# Shaping a minibinder against ZapB

The starting design is a 68-residue, three-helix minibinder set against cell division protein ZapB from a Saprospirales bacterium.

Target sequence: MASTNDVLEQIQQRVKALIDQRDALREENESLKVELEDLRKFKSNTETGSNPSEKWNGDTAERLESMKRALKQLDQYTKELDECIQWIEEN

Starting design: SLIELLRRVYEAVQQLDPDAAPDVLDRIQRIIRAIEQGASPRTIRRLIRRLIRRVRRTERRARRALNA

Predicted complex (target, then binder):
Amino acid sequence: MASTNDVLEQIQQRVKALIDQRDALREENESLKVELEDLRKFKSNTETGSNPSEKWNGDTAERLESMKRALKQLDQYTKELDECIQWIEEN
Amino acid sequence: SLIELLRRVYEAVQQLDPDAAPDVLDRIQRIIRAIEQGASPRTIRRLIRRLIRRVRRTERRARRALNA
Repeated sequence: MASTNDVLEQIQQRVKALIDQRDALREENESLKVELEDLRKFKSNTETGSNPSEKWNGDTAERLESMKRALKQLDQYTKELDECIQWIEEN
Repeated sequence: SLIELLRRVYEAVQQLDPDAAPDVLDRIQRIIRAIEQGASPRTIRRLIRRLIRRVRRTERRARRALNA
């Protein structure tokens, strides 16, 4: 049977954990804002004039290898995102 | 970090399927906005799961194209 002091200590620890979580998310949000602006600038910089480039006529084998690499990378990244979900669930 | 991972997802989708990249970016921005607004962990998990599902749809399309 928990004592009154034990219950109060548990509440204080949960409040501290919530405050720490909020501070960590706030810090992550500031970093996210910087990254988001970089992503927007990257998107704008990669857009060229109104005419889309004509069909790429480079090496088809090179394009296939680039697509296979990106696919493998995405498989890894989605696995890492699943791990992030588990971390959020436990914390 | 989650931000670095989200950026890498966007870059890889751009390489794999540029037509899907804008939708993926929108979903990433929704995750960032939810974190900024202090959304609950459940909401953030749901948004990340939706991003994963969207990316996996892109992966399936690309896999079919590579096998054709």

Binder helices 1 and 3 lie along a helical stretch of the target, covering its Met67, Leu71, Leu74, Tyr77, Leu81 and Ile85, while binder arginines pair with target Asp75 and Asp82. All structures and outcomes here are computed, not measured. Each trial alters the parent sequence, meaning the best binder so far.

## 1. Ala65Phe

Binder Ala65, late in helix 3, has no stable contact with the target. What is the effect of Ala65Phe on binding?

Prediction: Positive. The ring rests on target Met67, probably extending the hydrophobic interface. Elsewhere, binder Arg7 and Ile32 reach target Leu32 and Asn29, respectively, though binder Glu11 nears the like-charged target Glu35. Phe65 joins the parent sequence.

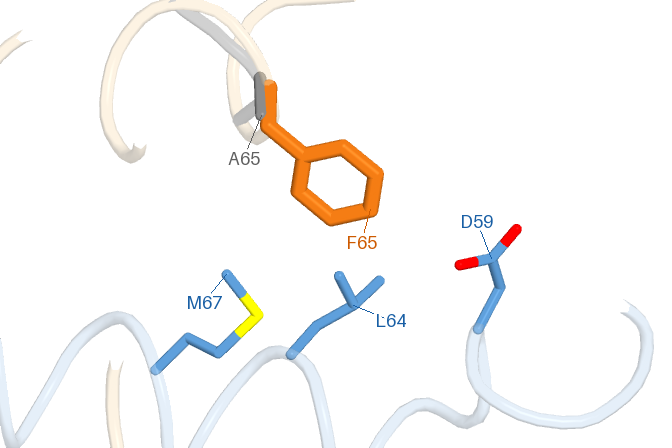
Ala65Phe beside target Leu64 and Met67, with the old side chain gray, the new one orange and target residues blue. Dashes in these pictures mark polar contacts in a single prediction; the description keeps to bonds found in a majority of the models.

## 2. Leu66Asp

Next door, binder Leu66 lies against target Met67 and Lys68. Does Leu66Asp weaken or strengthen binding?

Prediction: It weakens binding greatly. Aspartate only grazes target Leu64 and Lys68, and binder Arg7 leaves target Leu32. A short, charged side chain apparently cannot replace leucine's nonpolar packing.

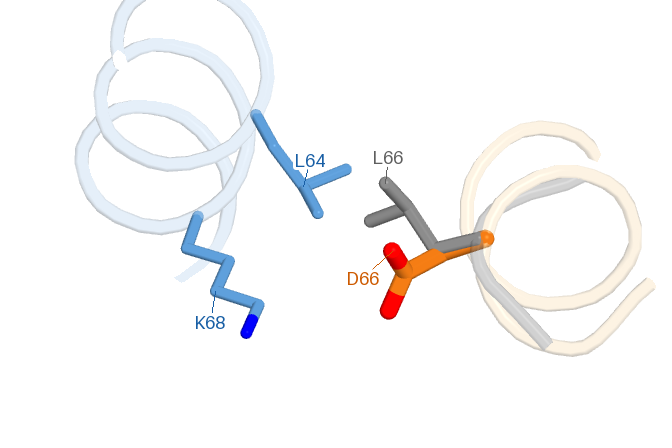
Leu66Asp with target Leu64 and Lys68.

## 3. Arg7His

In helix 1, binder Arg7 touches target Leu32 and forms a salt bridge with Glu35. Is Arg7His worth pursuing?

Prediction: Not for binding, which is about the same. Histidine meets target Leu39 instead, and binder Glu11 is no longer near target Glu35, which may offset the lost bridge.

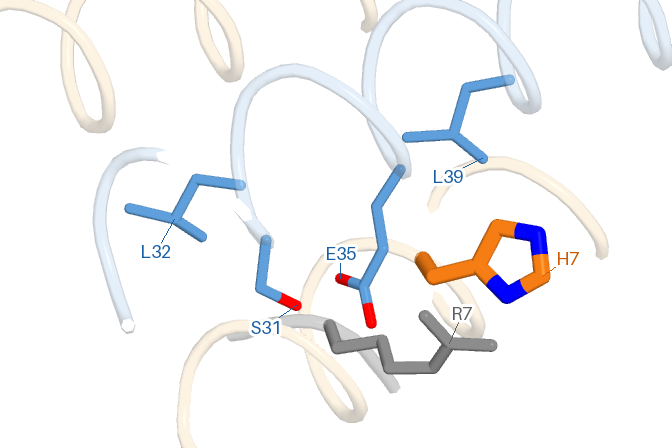
Arg7His with target Leu32, Glu35 and Leu39.

## 4. Ile52Ala

Binder Ile52, midway along helix 3, sits against target Thr78, Leu81 and Asp82. How would you characterise the effect of Ile52Ala?

Prediction: Neutral, with binding essentially unaltered. Alanine hardly reaches target Leu81, but binder Leu51 now contacts that residue and perhaps compensates.

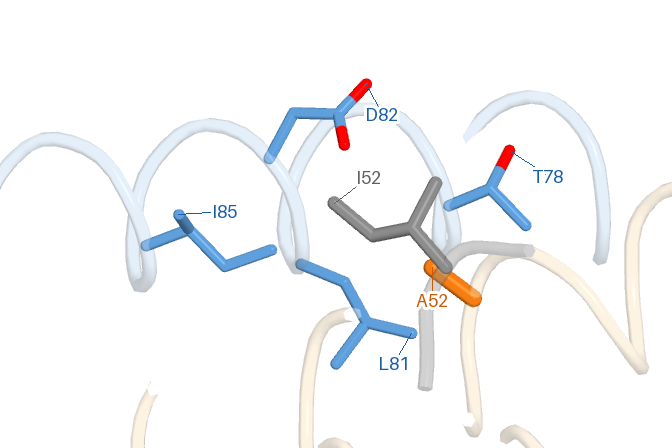
Ile52Ala with target Thr78, Leu81 and Asp82.

## 5. Ile3Val

Early in helix 1, binder Ile3 leans on target Glu28. Could Ile3Val give a tighter hold?

Prediction: No, the hold stays similar. Valine keeps that contact, so isoleucine's extra carbon seems dispensable.

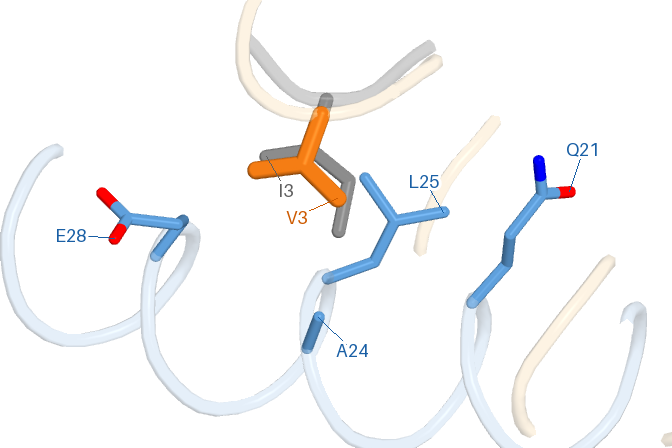
Ile3Val with target Leu25 and Glu28.

## 6. Leu16Glu

Binder Leu16, in helix 1, nestles among target Met67, Leu71 and Leu74. What does Leu16Glu do to binding, in brief?

Prediction: The effect is strongly negative. The variant cannot be placed reliably on the target, so its contacts are unknown. Burying a carboxylate in this nonpolar patch would presumably be costly.

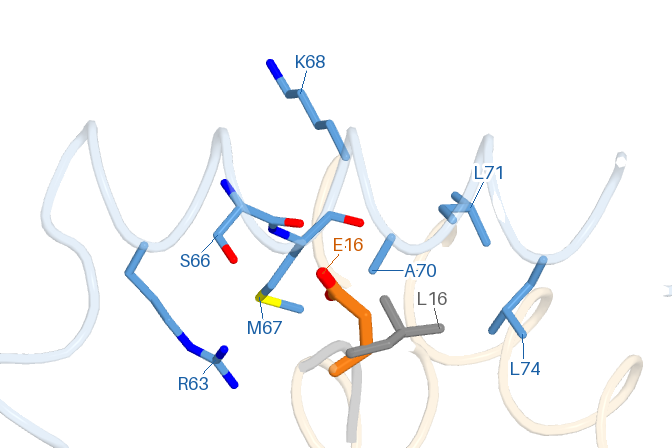
Leu16Glu laid onto the parent's pose, with target Met67, Leu71 and Leu74.

## 7. Leu5His

Also in helix 1, binder Leu5 contacts target Tyr77, Glu80 and Leu81. Does Leu5His weaken or strengthen binding?

Prediction: It weakens binding sharply. Histidine hydrogen-bonds to target Glu80 and still touches Leu81, but loses Tyr77. Binder Tyr10 and Ile48 also part from target Leu39 and Leu81, respectively. The polar bond seems a poor exchange for this hydrophobic packing.

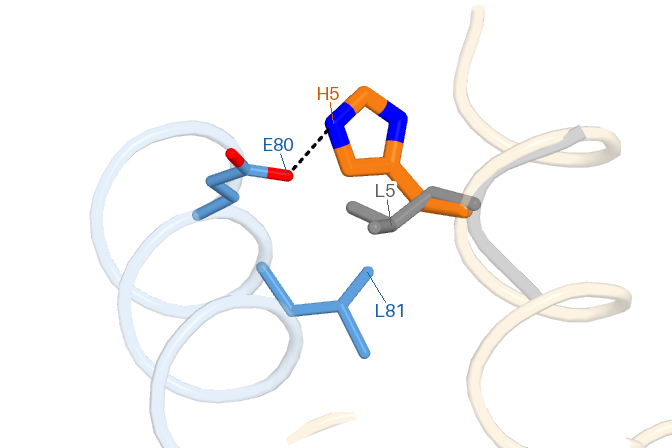
Leu5His with target Glu80 and Leu81.

## 8. Arg7Lys

The parent sequence still has Arg7, touching target Leu32 and paired with Glu35. Is Arg7Lys worth pursuing for binding?

Prediction: No, binding is roughly unchanged. Lysine keeps the charge but only brushes target Glu35. As with histidine, binder Glu11 no longer sits near that glutamate, so reduced repulsion may balance the loss.

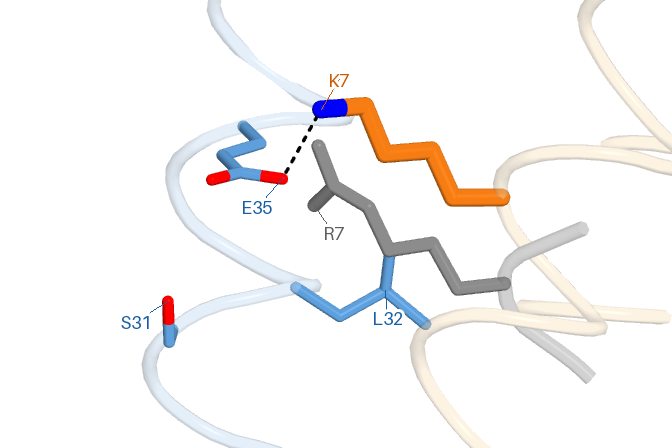
Arg7Lys with target Leu32 and Glu35.

## 9. Arg56Gln

Binder Arg56, in helix 3, pairs with target Asp82 in the starting model but only skims target Thr78 in the current one. How would you describe the effect of Arg56Gln?

Prediction: Neutral, with binding much as before. Glutamine finds no lasting contact, and binder Ile52 slips off target Asp82. The arginine apparently contributes little in this pose.

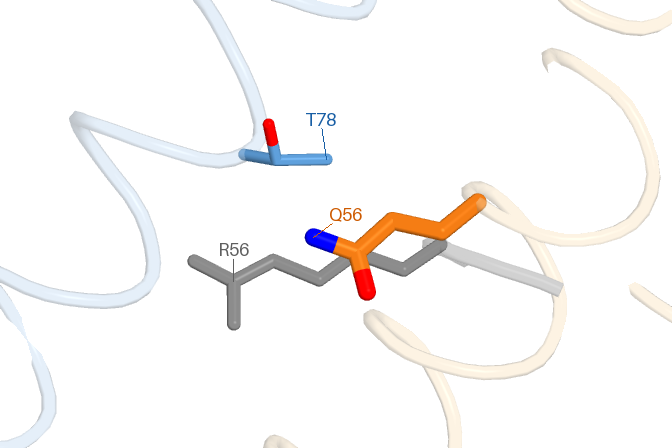
Arg56Gln with target Thr78.

## 10. Gln15Tyr

Binder Gln15, late in helix 1, makes a backbone hydrogen bond with target Arg63. Could Gln15Tyr tighten the hold?

Prediction: No, the hold is looser. Tyrosine hydrogen-bonds to target Ser66 and lies against Met67 and Ala70, but the backbone bond disappears, as does the salt bridge from the binder's own Arg63 to target Asp75. Accommodating the ring may cost more than its contacts return.

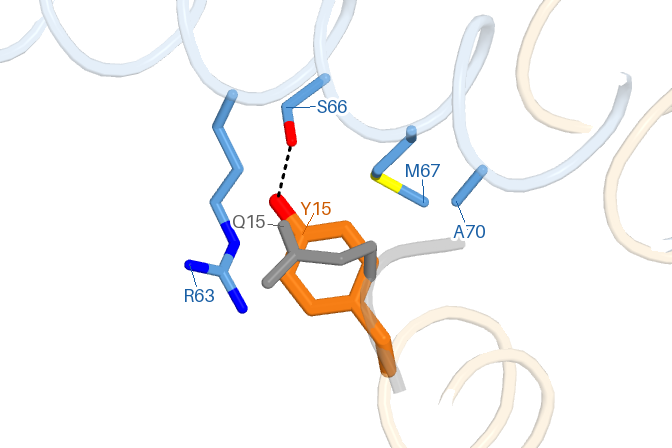
Gln15Tyr with target Arg63, Ser66, Met67 and Ala70.

## 11. Leu66Pro

Back in helix 3, binder Leu66 rests on target Met67 and Lys68. What is the effect of Leu66Pro?

Prediction: Negative. Proline makes only glancing contact with target Leu64 and Met67, while binder Phe65 loses target Met67 and binder Leu16 loses target Leu74. Like aspartate, proline probably lacks the reach for this site, and it may also distort the helix.

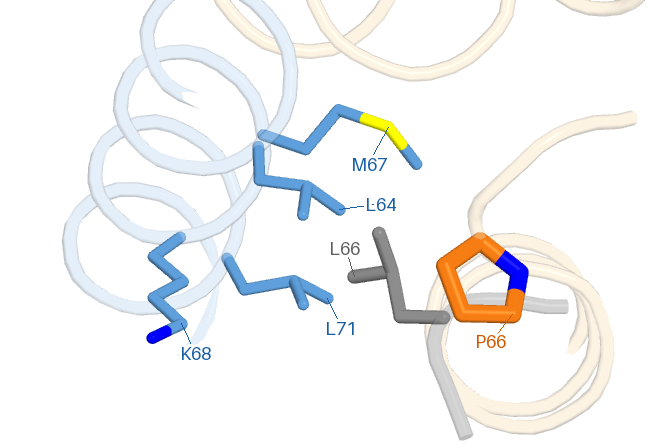
Leu66Pro with target Leu64, Met67 and Lys68.

## 12. Glu59Met

Binder Glu59, in helix 3, lies across target Leu71 and Leu74 and hydrogen-bonds to the backbone of target Asp75, close to that residue's negative charge. Does Glu59Met weaken or strengthen binding?

Prediction: It strengthens binding. Methionine fits against the same residues, and binder Ala62 gains contact with target Leu71. Removing the repulsion and matching the leucines' nonpolar surface likely outweigh the lost hydrogen bond. Met59 joins Phe65 in the parent sequence.

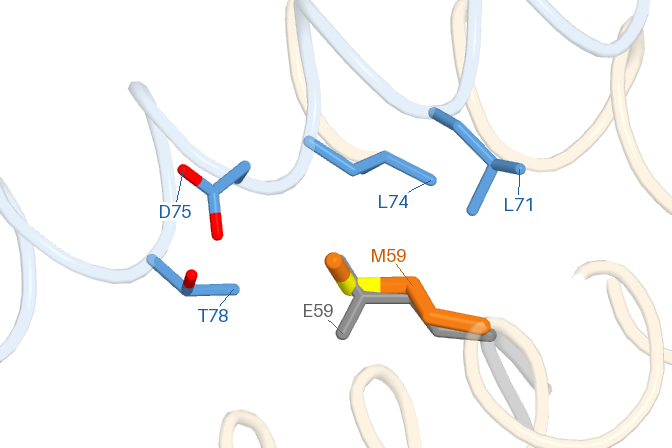
Glu59Met with target Leu71, Leu74 and Asp75.

## 13. Leu25Tyr

From helix 2, binder Leu25 touches target Leu36. Is Leu25Tyr worth pursuing?

Prediction: No, it binds far worse. No trustworthy arrangement of the complex emerges, so contacts cannot explain the result. One possibility is that the ring is too bulky for the space.

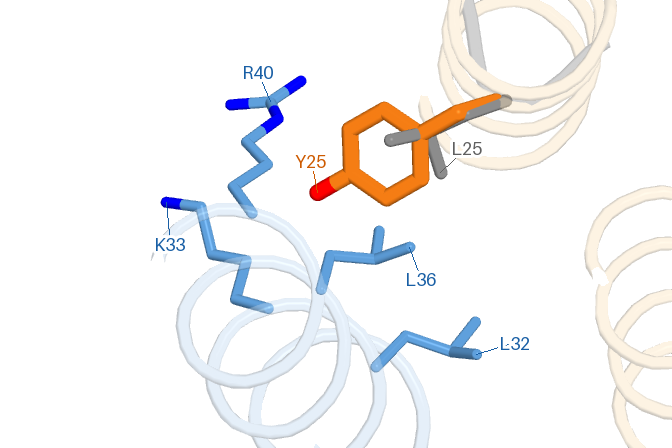
Leu25Tyr laid onto the parent's pose, with target Leu32, Leu36 and Arg40.

## 14. Leu25Val

Consider binder Leu25 again, against target Leu36. How would you characterise the effect of Leu25Val?

Prediction: Neutral, with binding about level. Valine preserves the contact, suggesting that a compact aliphatic side chain suffices.

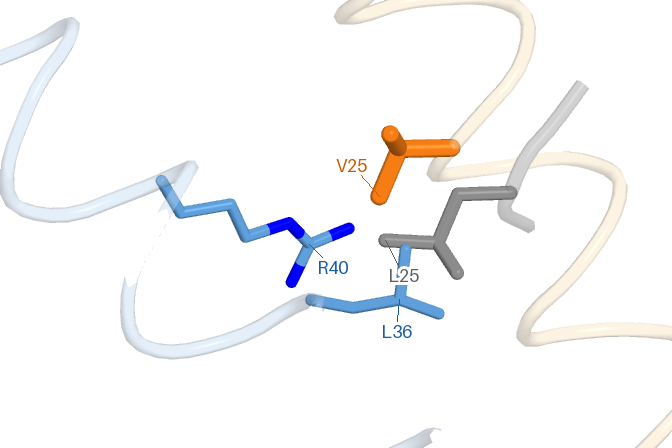
Leu25Val with target Leu36 and Arg40.

## 15. Ile52Val

Binder Ile52 still meets target Thr78, Leu81 and Asp82. Could Ile52Val give a firmer hold?

Prediction: No, the hold is comparable. Valine retains target Thr78 and Leu81 but not Asp82. Together with the alanine trial, this suggests that the position tolerates smaller side chains.

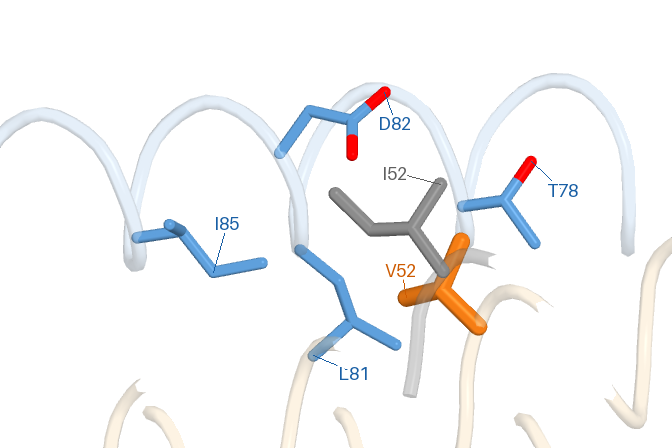
Ile52Val with target Thr78, Leu81 and Asp82.

## 16. Arg45Ala

Early in helix 3, binder Arg45 stretches over target Ile85, Ile88 and Glu89. What is the effect of Arg45Ala?

Prediction: Positive. Alanine touches only target Glu89, while distant binder Ile3 gains target Leu32. The local contacts do not explain the gain, though alanine may steady the helix or let the binder settle differently. Ala45 is kept.

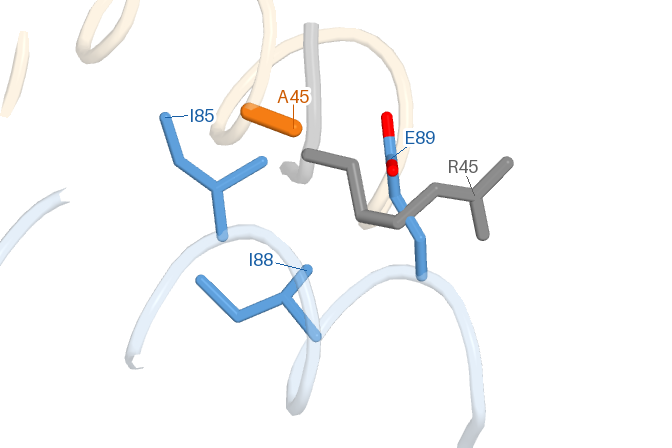
Arg45Ala with target Ile85, Ile88 and Glu89.

## What ZapB wants from a binder

The best design overall is Arg45Ala + Glu59Met + Ala65Phe. It is predicted to bind far better than the start, with a confidently modelled interface.

Final design: SLIELLRRVYEAVQQLDPDAAPDVLDRIQRIIRAIEQGASPRTIARLIRRLIRRVRRTMRRARRFLNA

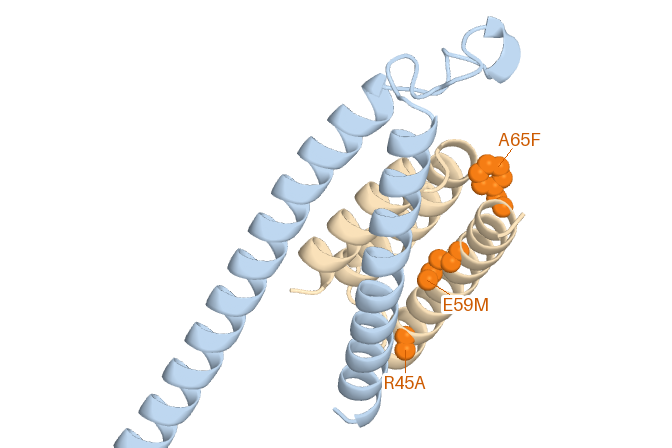
The final complex, with the target pale blue, the binder pale orange and the side chains of Arg45Ala + Glu59Met + Ala65Phe as orange spheres.

The predictions favor nonpolar coverage of the target face running from Met67 to Leu81. Binder Leu5, Leu16 and Leu66 appear to carry this interface, reinforced by flexible, uncharged Met59 and aromatic Phe65. They also favor alanine over arginine at binder position 45, glutamine over tyrosine at 15, and leucine or valine at 25, facing target Leu36. The salt bridge from binder Arg63 to target Asp75 may be worth preserving, though no trial isolates it.

Binder positions 3, 7, 52 and 56 accept the substitutions tried with little predicted change. What the predictions disfavor in the binder is an acid at 16, 59 or 66, histidine at 5, proline at 66, and a bulky tyrosine at 15 or 25.